# Editing a nanobody against a Myceligenerans acyl carrier protein

A tyrosine on the first helix is the only aromatic residue in the site considered here, a patch on the acyl carrier protein of Myceligenerans. The rest of the patch consists of threonines, glycines, aliphatic side chains and a few charged loop residues. The binder is a nanobody, and each variant is compared with the incumbent, the best design so far. All structures and binding outcomes described are predicted by computation; none has been measured.

Target sequence: MSSLDDTTERYIKNLICDILDVNPSDVSETSPLARHGADSLATIEIITRLEQTLGITIERQDVPRMADLAGVYDVVAEAGRRKD

Starting nanobody: QVQLQESGGGLVMTGGSLRLSCAVSGRPIFLLDVAWFRQAPGKEREFVSGMRVAFDETYSADSVKDRFTISRDKTKNTVYLQMNSLKPEDTAVYYCAARPPVPNLPLSDVGAFHYWGQGTQVTVSS

This is the structural model for those sequences.
Amino acid sequence: MSSLDDTTERYIKNLICDILDVNPSDVSETSPLARHGADSLATIEIITRLEQTLGITIERQDVPRMADLAGVYDVVAEAGRRKD
Amino acid sequence: QVQLQESGGGLVMTGGSLRLSCAVSGRPIFLLDVAWFRQAPGKEREFVSGMRVAFDETYSADSVKDRFTISRDKTKNTVYLQMNSLKPEDTAVYYCAARPPVPNLPLSDVGAFHYWGQGTQVTVSS
Repeated sequence: MSSLDDTTERYIKNLICDILDVNPSDVSETSPLARHGADSLATIEIITRLEQTLGITIERQDVPRMADLAGVYDVVAEAGRRKD
Repeated sequence: QVQLQESGGGLVMTGGSLRLSCAVSGRPIFLLDVAWFRQAPGKEREFVSGMRVAFDETYSADSVKDRFTISRDKTKNTVYLQMNSLKPEDTAVYYCAARPPVPNLPLSDVGAFHYWGQGTQVTVSS
């Protein structure tokens, strides 16, 4: 489980599902995002939007961890806790 | 259209406590960086404490970090500054400020904040 609260997780899930054009109710935390249409272009868009709206930097080495929502939440939580 | 309204200022004796509130309308605070600044007479506006709300990550100026605590209530869309062990040098007008989050931009940069409240006076007497 990530250290993000429910409001932030819901925001991230809805943003990703909007980019992938899928119903959030069809996406569990552990289902691979690639199964829901996440190709390399969609992944770039997801990262760009998360960086812009949450004010974070997602490191290249962490992108492979973003294969499902659980991984996305963990990566975002870590990026948000990095020192100013 | 983000609007900020401070409350909770007043007169307090040295060693006392006050809690300031910053009610935010127009945008959920989890999509904002929120900070408190203060300005004493004849001085420049200075950073007090700030929060990257989505991450509960807080930063405070060294002069206040062991006495002041910033917190938030997302259901009330409000940010708080709990001020303990107040000293006469804490006397100032306290301002709440907000901005959309931006990577690598410190919360202490007064020029980076777009939205400002009207300020609330805090006076600490001996």

Numbering runs sequentially along each chain and follows no antibody scheme. In the starting model, the binder's CDR1 lies against that tyrosine, target Y11. CDR2 reaches a hydrophobic cluster around target I56, CDR3 rests along target L54 to I56, and framework residues R72 and K74 form salt bridges with target D5.

## R52M

Binder R52, in CDR2, only grazes target G55. Changing it to methionine gives a variant that ranks lower than the starting design. The complex cannot be modelled with confidence, so any role for the lost charge or hydrogen-bond donors is conjecture.

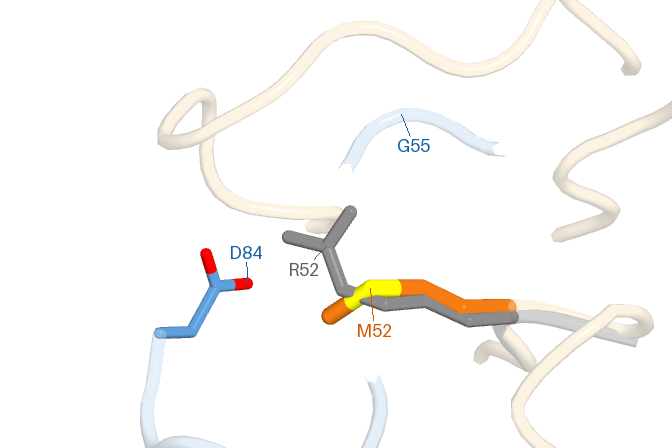
R52M is overlaid on the earlier pose near target G55 and D84, with the old side chain in gray, the new one in orange and target residues in blue. These views use one predicted model apiece and draw its polar contacts as dashes; only those that persist from model to model count as bonds in the text.

## F55L

Leucine replaces binder F55, whose ring extends from CDR2 among target L4, L54, I56, V76 and G80. Computed binding goes down. No reliable pose emerges, but a smaller side chain plausibly leaves this hydrophobic cluster underfilled.

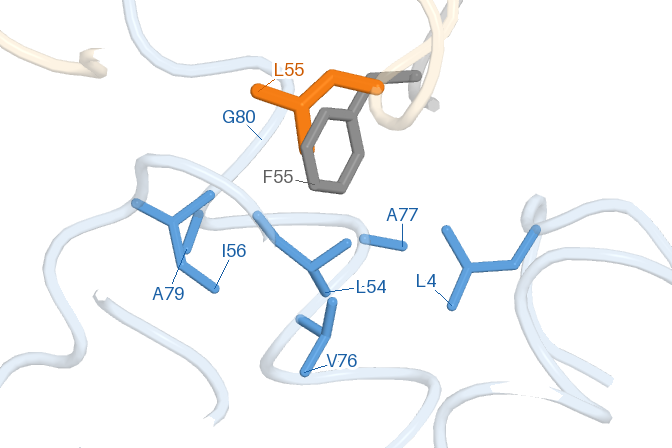
F55L is laid onto the earlier pose among target L4, L54, I56, V76 and G80.

## L31V

In CDR1, binder L31 rests against target Y11 and is shortened to valine. The variant scores below the incumbent. Its placement is uncertain, although valine, which branches close to the backbone, may fall short of the tyrosine.

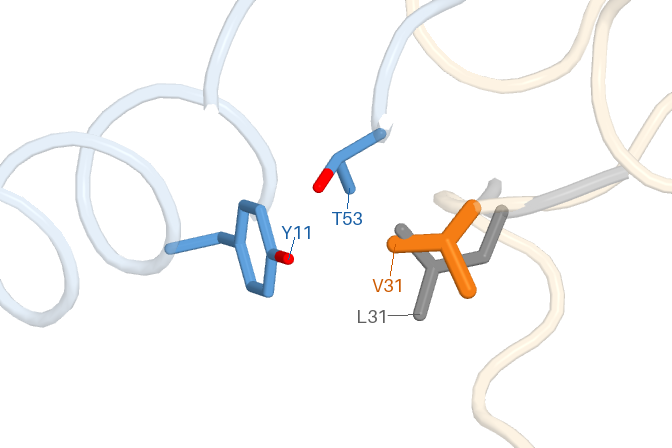
L31V is shown beside target Y11 and T53.

## F30L

The neighbouring binder residue, F30, lies against target T7 and Y11 and becomes leucine. This variant ranks far higher and is the new incumbent. L30 keeps the contact with Y11 but leaves T7, while binder R52 gains a hydrogen bond to the backbone of target G80. That distant gain suggests that removing the ring lets the nanobody settle differently across the site.

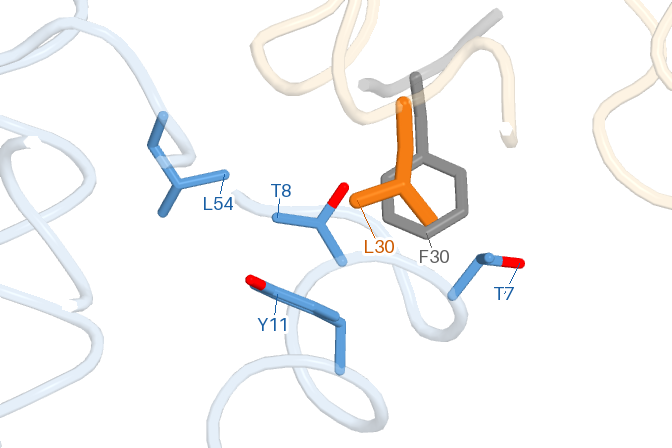
F30L is shown with target T7, T8, Y11 and L54.

## I29L, E57I and V102N

This variant carries an edit in each binder CDR. I29 has no lasting contact with the target, E57 lies against target R81, and V102 brushes target G55. Together the edits rank better, and all are carried forward.

Binder I57 still meets R81, presumably along its aliphatic stem, and binder L30 now reaches target T7. Neither L29 nor N102 holds a steady contact. The gain cannot be assigned to any one edit.

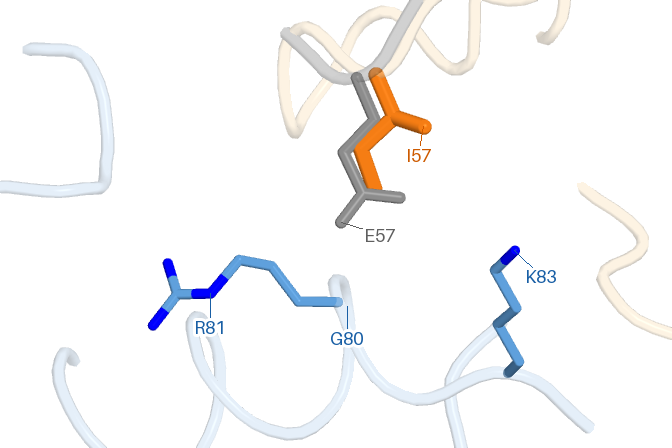
E57I is shown near target G80, R81 and K83.

## L31K

Binder L31, which now touches both Y11 and T53 of the target, is changed to lysine. The edit is predicted to be severely damaging. There is no dependable structure to inspect, but placing a charged amine in a partly buried contact is likely to be costly.

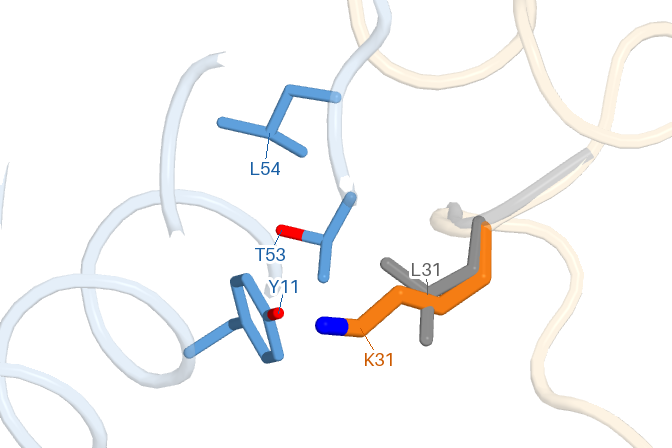
L31K is superimposed on the earlier pose beside target Y11, T53 and L54.

## A54P

Proline takes the place of binder A54, a CDR2 residue whose backbone forms a hydrogen bond with target T8. Computed binding drops sharply, and the pose is left unresolved. Proline lacks an amide hydrogen and restricts backbone angles, and either property could disrupt the bond to T8.

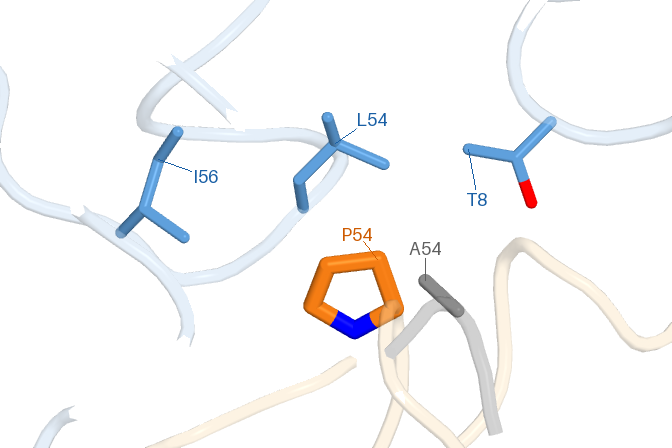
A54P is shown with target T8, L54 and I56.

## R52Y, F55L and P103Y

In the incumbent, binder R52 hydrogen-bonds to the backbone of target G55 and G80, F55 occupies the hydrophobic cluster, and P103 in CDR3 rests on G55. With tyrosine, leucine and tyrosine in their respective places, the variant ranks far worse. It yields no trustworthy model of the complex. F55L is unfavorable alone in the starting design and may contribute here, but the effects cannot be separated.

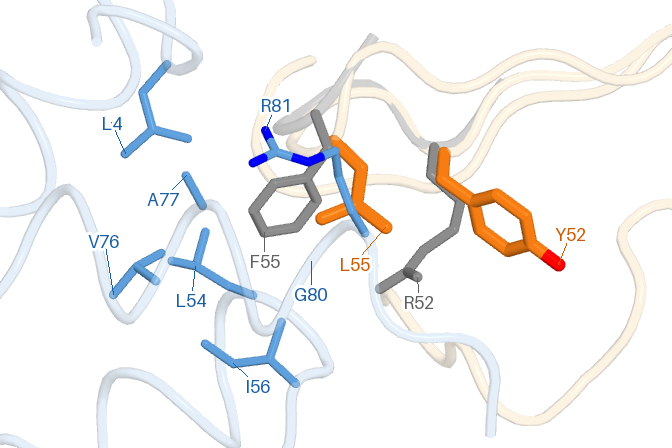
F55L and R52Y are laid onto the earlier pose near target L4, L54, I56, V76, G80 and R81.

## L31F

Phenylalanine is substituted for binder L31, against target Y11 and T53. The variant scores far below the incumbent. F31 keeps both partners, while binder L30 leaves target T7 for T8 and L54. This rearrangement suggests that the larger ring shifts CDR1, although the contacts alone do not explain so large a loss.

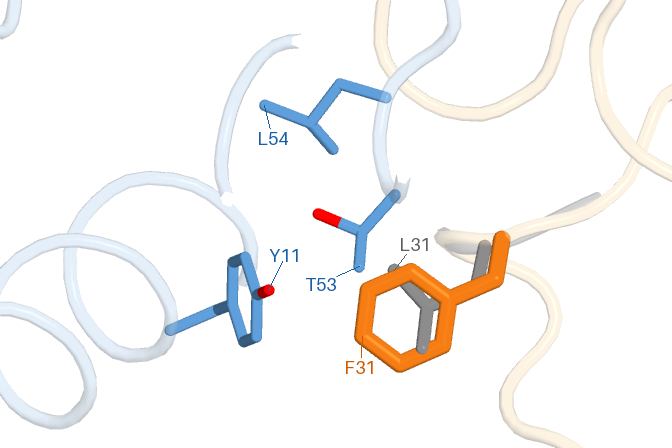
L31F is shown against target Y11, T53 and L54.

## I57S

Binder I57, the CDR2 residue lying along target R81, is reduced to serine. This variant ranks lower. S57 makes no persistent contact with the target, probably because it is too short to reach the arginine, which both glutamate and isoleucine do.

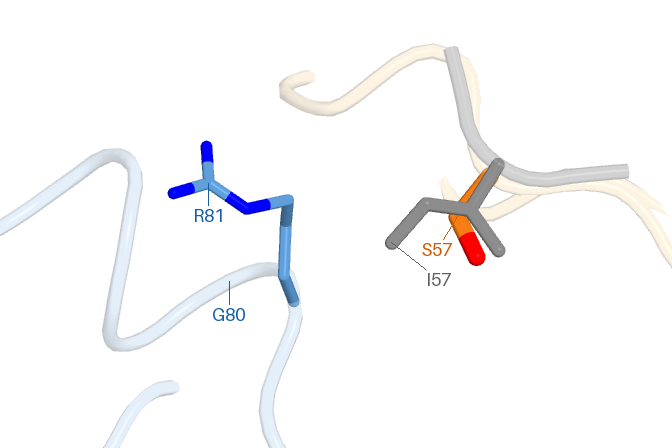
I57S is shown beside target G80 and R81.

## L31Q

Glutamine, polar but uncharged, replaces binder L31 where it meets target Y11 and T53. Computed binding goes down. Q31 only skims those residues, suggesting that a flexible amide side chain packs less well here than leucine does.

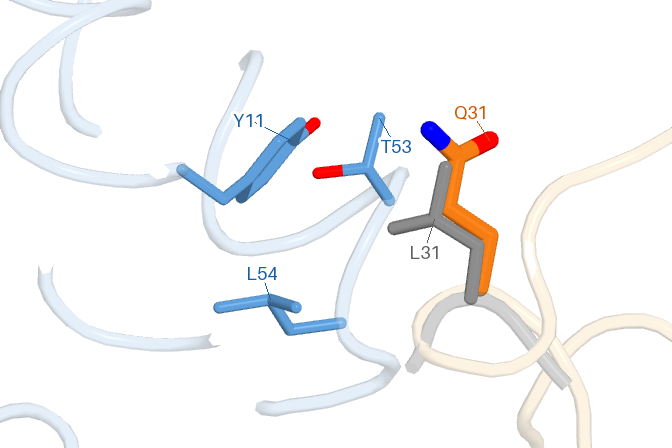
L31Q is shown with target Y11, T53 and L54.

## P101N

In CDR3, binder P101 sits against target L54 and is changed to asparagine. The result ranks worse than the incumbent. N101 retains the L54 contact and adds a hydrogen bond to the backbone of target T53, but binder R52 loses its bond to target G80. The new bond may not compensate for that loss or for the added flexibility of the loop.

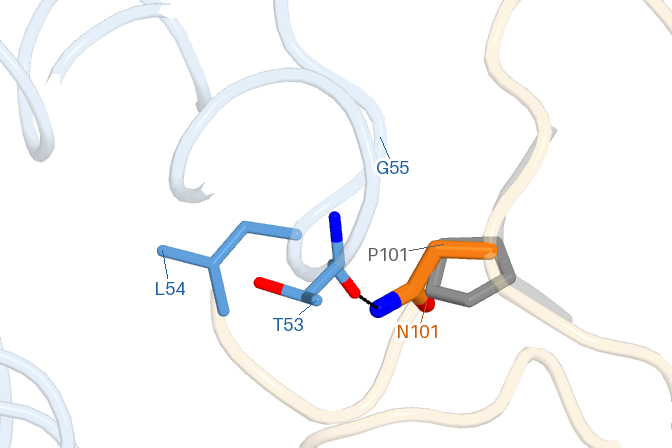
P101N is shown alongside target T53, L54 and G55.

## P103V

Further along CDR3, binder P103 rests on target G55 and becomes valine. Computed binding rises markedly, and this variant takes over as the incumbent.

V103 forms a backbone-to-backbone hydrogen bond with G55 and nestles against target I56, G80 and R82. Valine has the amide hydrogen that proline lacks, so the edit probably frees the main chain to pair with the target loop while supplying a compact hydrophobic side chain. Binder R52 loses its bonds to the backbone of target G55 and G80, a cost that the new contacts apparently outweigh.

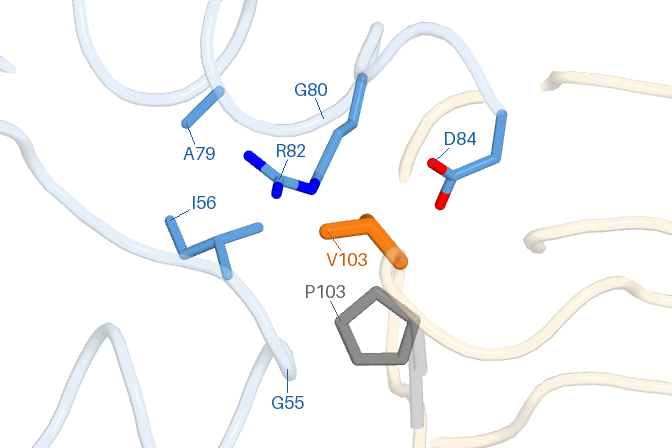
P103V is shown among target G55, I56, G80 and R82.

## L31E

Binder L31, still in contact with target Y11 and T53, is exchanged for glutamate. The variant scores below the new incumbent. E31 lies against Y11 and hydrogen-bonds to it but no longer meets T53, and binder P101 gains a contact with target G55. The hydrogen bond probably does not repay the cost of drawing a carboxylate partly out of water.

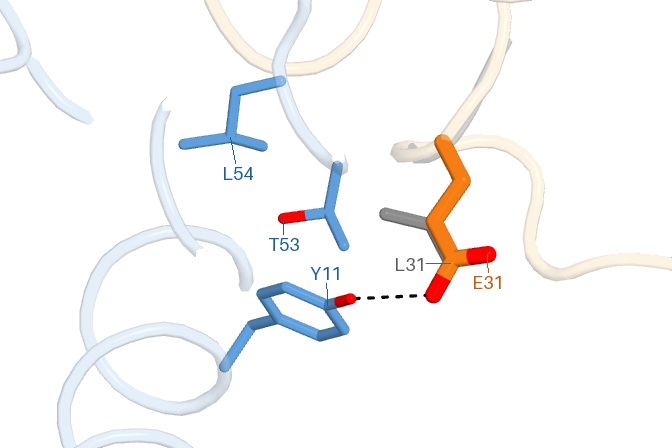
L31E is shown near target Y11, T53 and L54.

## L31F, N104F and L105I

These edits span CDR1 and CDR3. Beforehand, binder L31 contacts target Y11 and T53, N104 hydrogen-bonds to target R82, and L105 just reaches target D84. The combination is predicted to be strongly damaging, and its binding geometry remains uncertain. L31F is already unfavorable alone in an earlier incumbent, and phenylalanine at 104 cannot reproduce asparagine's side-chain hydrogen bonding, but each edit's share is unknown.

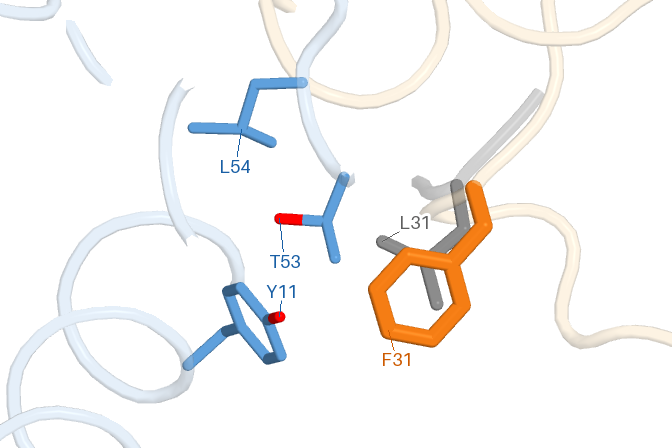
The L31F edit of this variant is shown with target Y11, T53 and L54.

## L30F

Binder L30, which touches target Y11 in the incumbent, is returned to the original phenylalanine. The reversion ranks far lower. F30 contacts target T7 as well as Y11, but binder L31 loses its contact with the tyrosine. A close approach between the like charges of binder D56 and target D5 also disappears, evidently without rescuing the variant. The ring may displace its neighbour, and leucine is now preferred at this position in two different backgrounds.

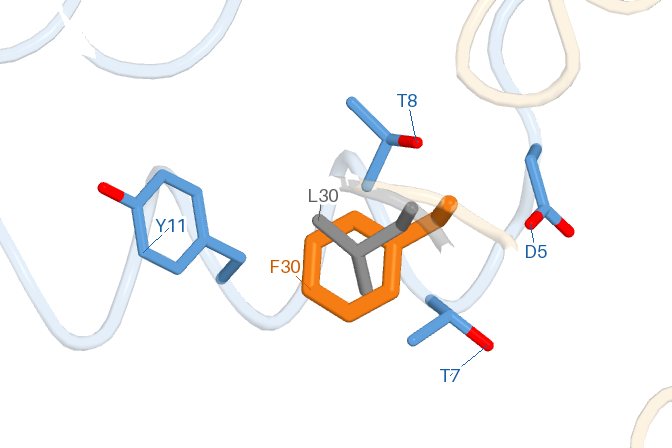
L30F is shown with target D5, T7, T8 and Y11.

## The design carrying I29L, F30L, E57I, V102N and P103V

The best design overall is the incumbent established by P103V. It ranks far above the starting nanobody, and its interface is predicted with confidence.

Final nanobody: QVQLQESGGGLVMTGGSLRLSCAVSGRPLLLLDVAWFRQAPGKEREFVSGMRVAFDITYSADSVKDRFTISRDKTKNTVYLQMNSLKPEDTAVYYCAARPPNVNLPLSDVGAFHYWGQGTQVTVSS

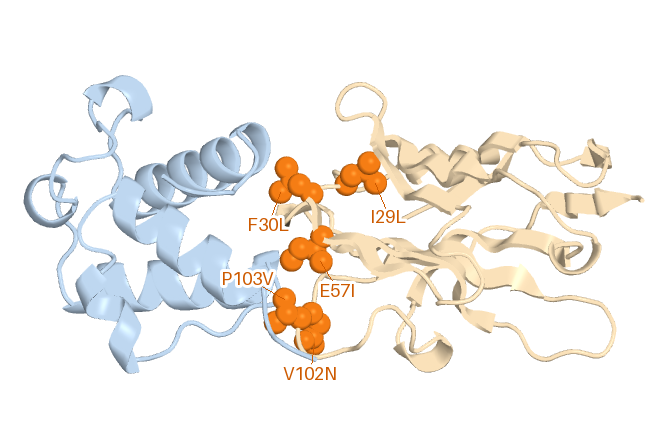
The final complex is shown with the target in pale blue, the binder in pale orange and the side chains that differ from the start as orange spheres.

## What the target wants from a binder

At target Y11, the predictions favor leucine at both binder positions 30 and 31. Phenylalanine is strongly disfavored at either, and the shorter, polar and charged residues tried at 31 all rank lower.

In CDR2, they favor phenylalanine at 55 to fill the cluster of target L4, I56, V76 and G80, a backbone at 54 that can hydrogen-bond to target T8, and a side chain at 57, such as isoleucine, long enough to reach target R81. Proline at 54, leucine at 55 and serine at 57 are best avoided. Binder R52 is preferred to methionine, although its hydrogen bonds come and go. Framework K74 keeps its modelled salt bridge with target D5, but no edit tests it.

In CDR3, the predictions favor proline at 101 against target L54, and valine in place of proline at 103, where the backbone can pair with target G55. Binder N104 offers a hydrogen bond to target R82, though its contribution is not isolated. Extra hydrogen bonds from E31 or N101 do not raise computed binding. Overall, the models favor closely fitted hydrophobic side chains, supported by hydrogen bonds from the binder's own backbone.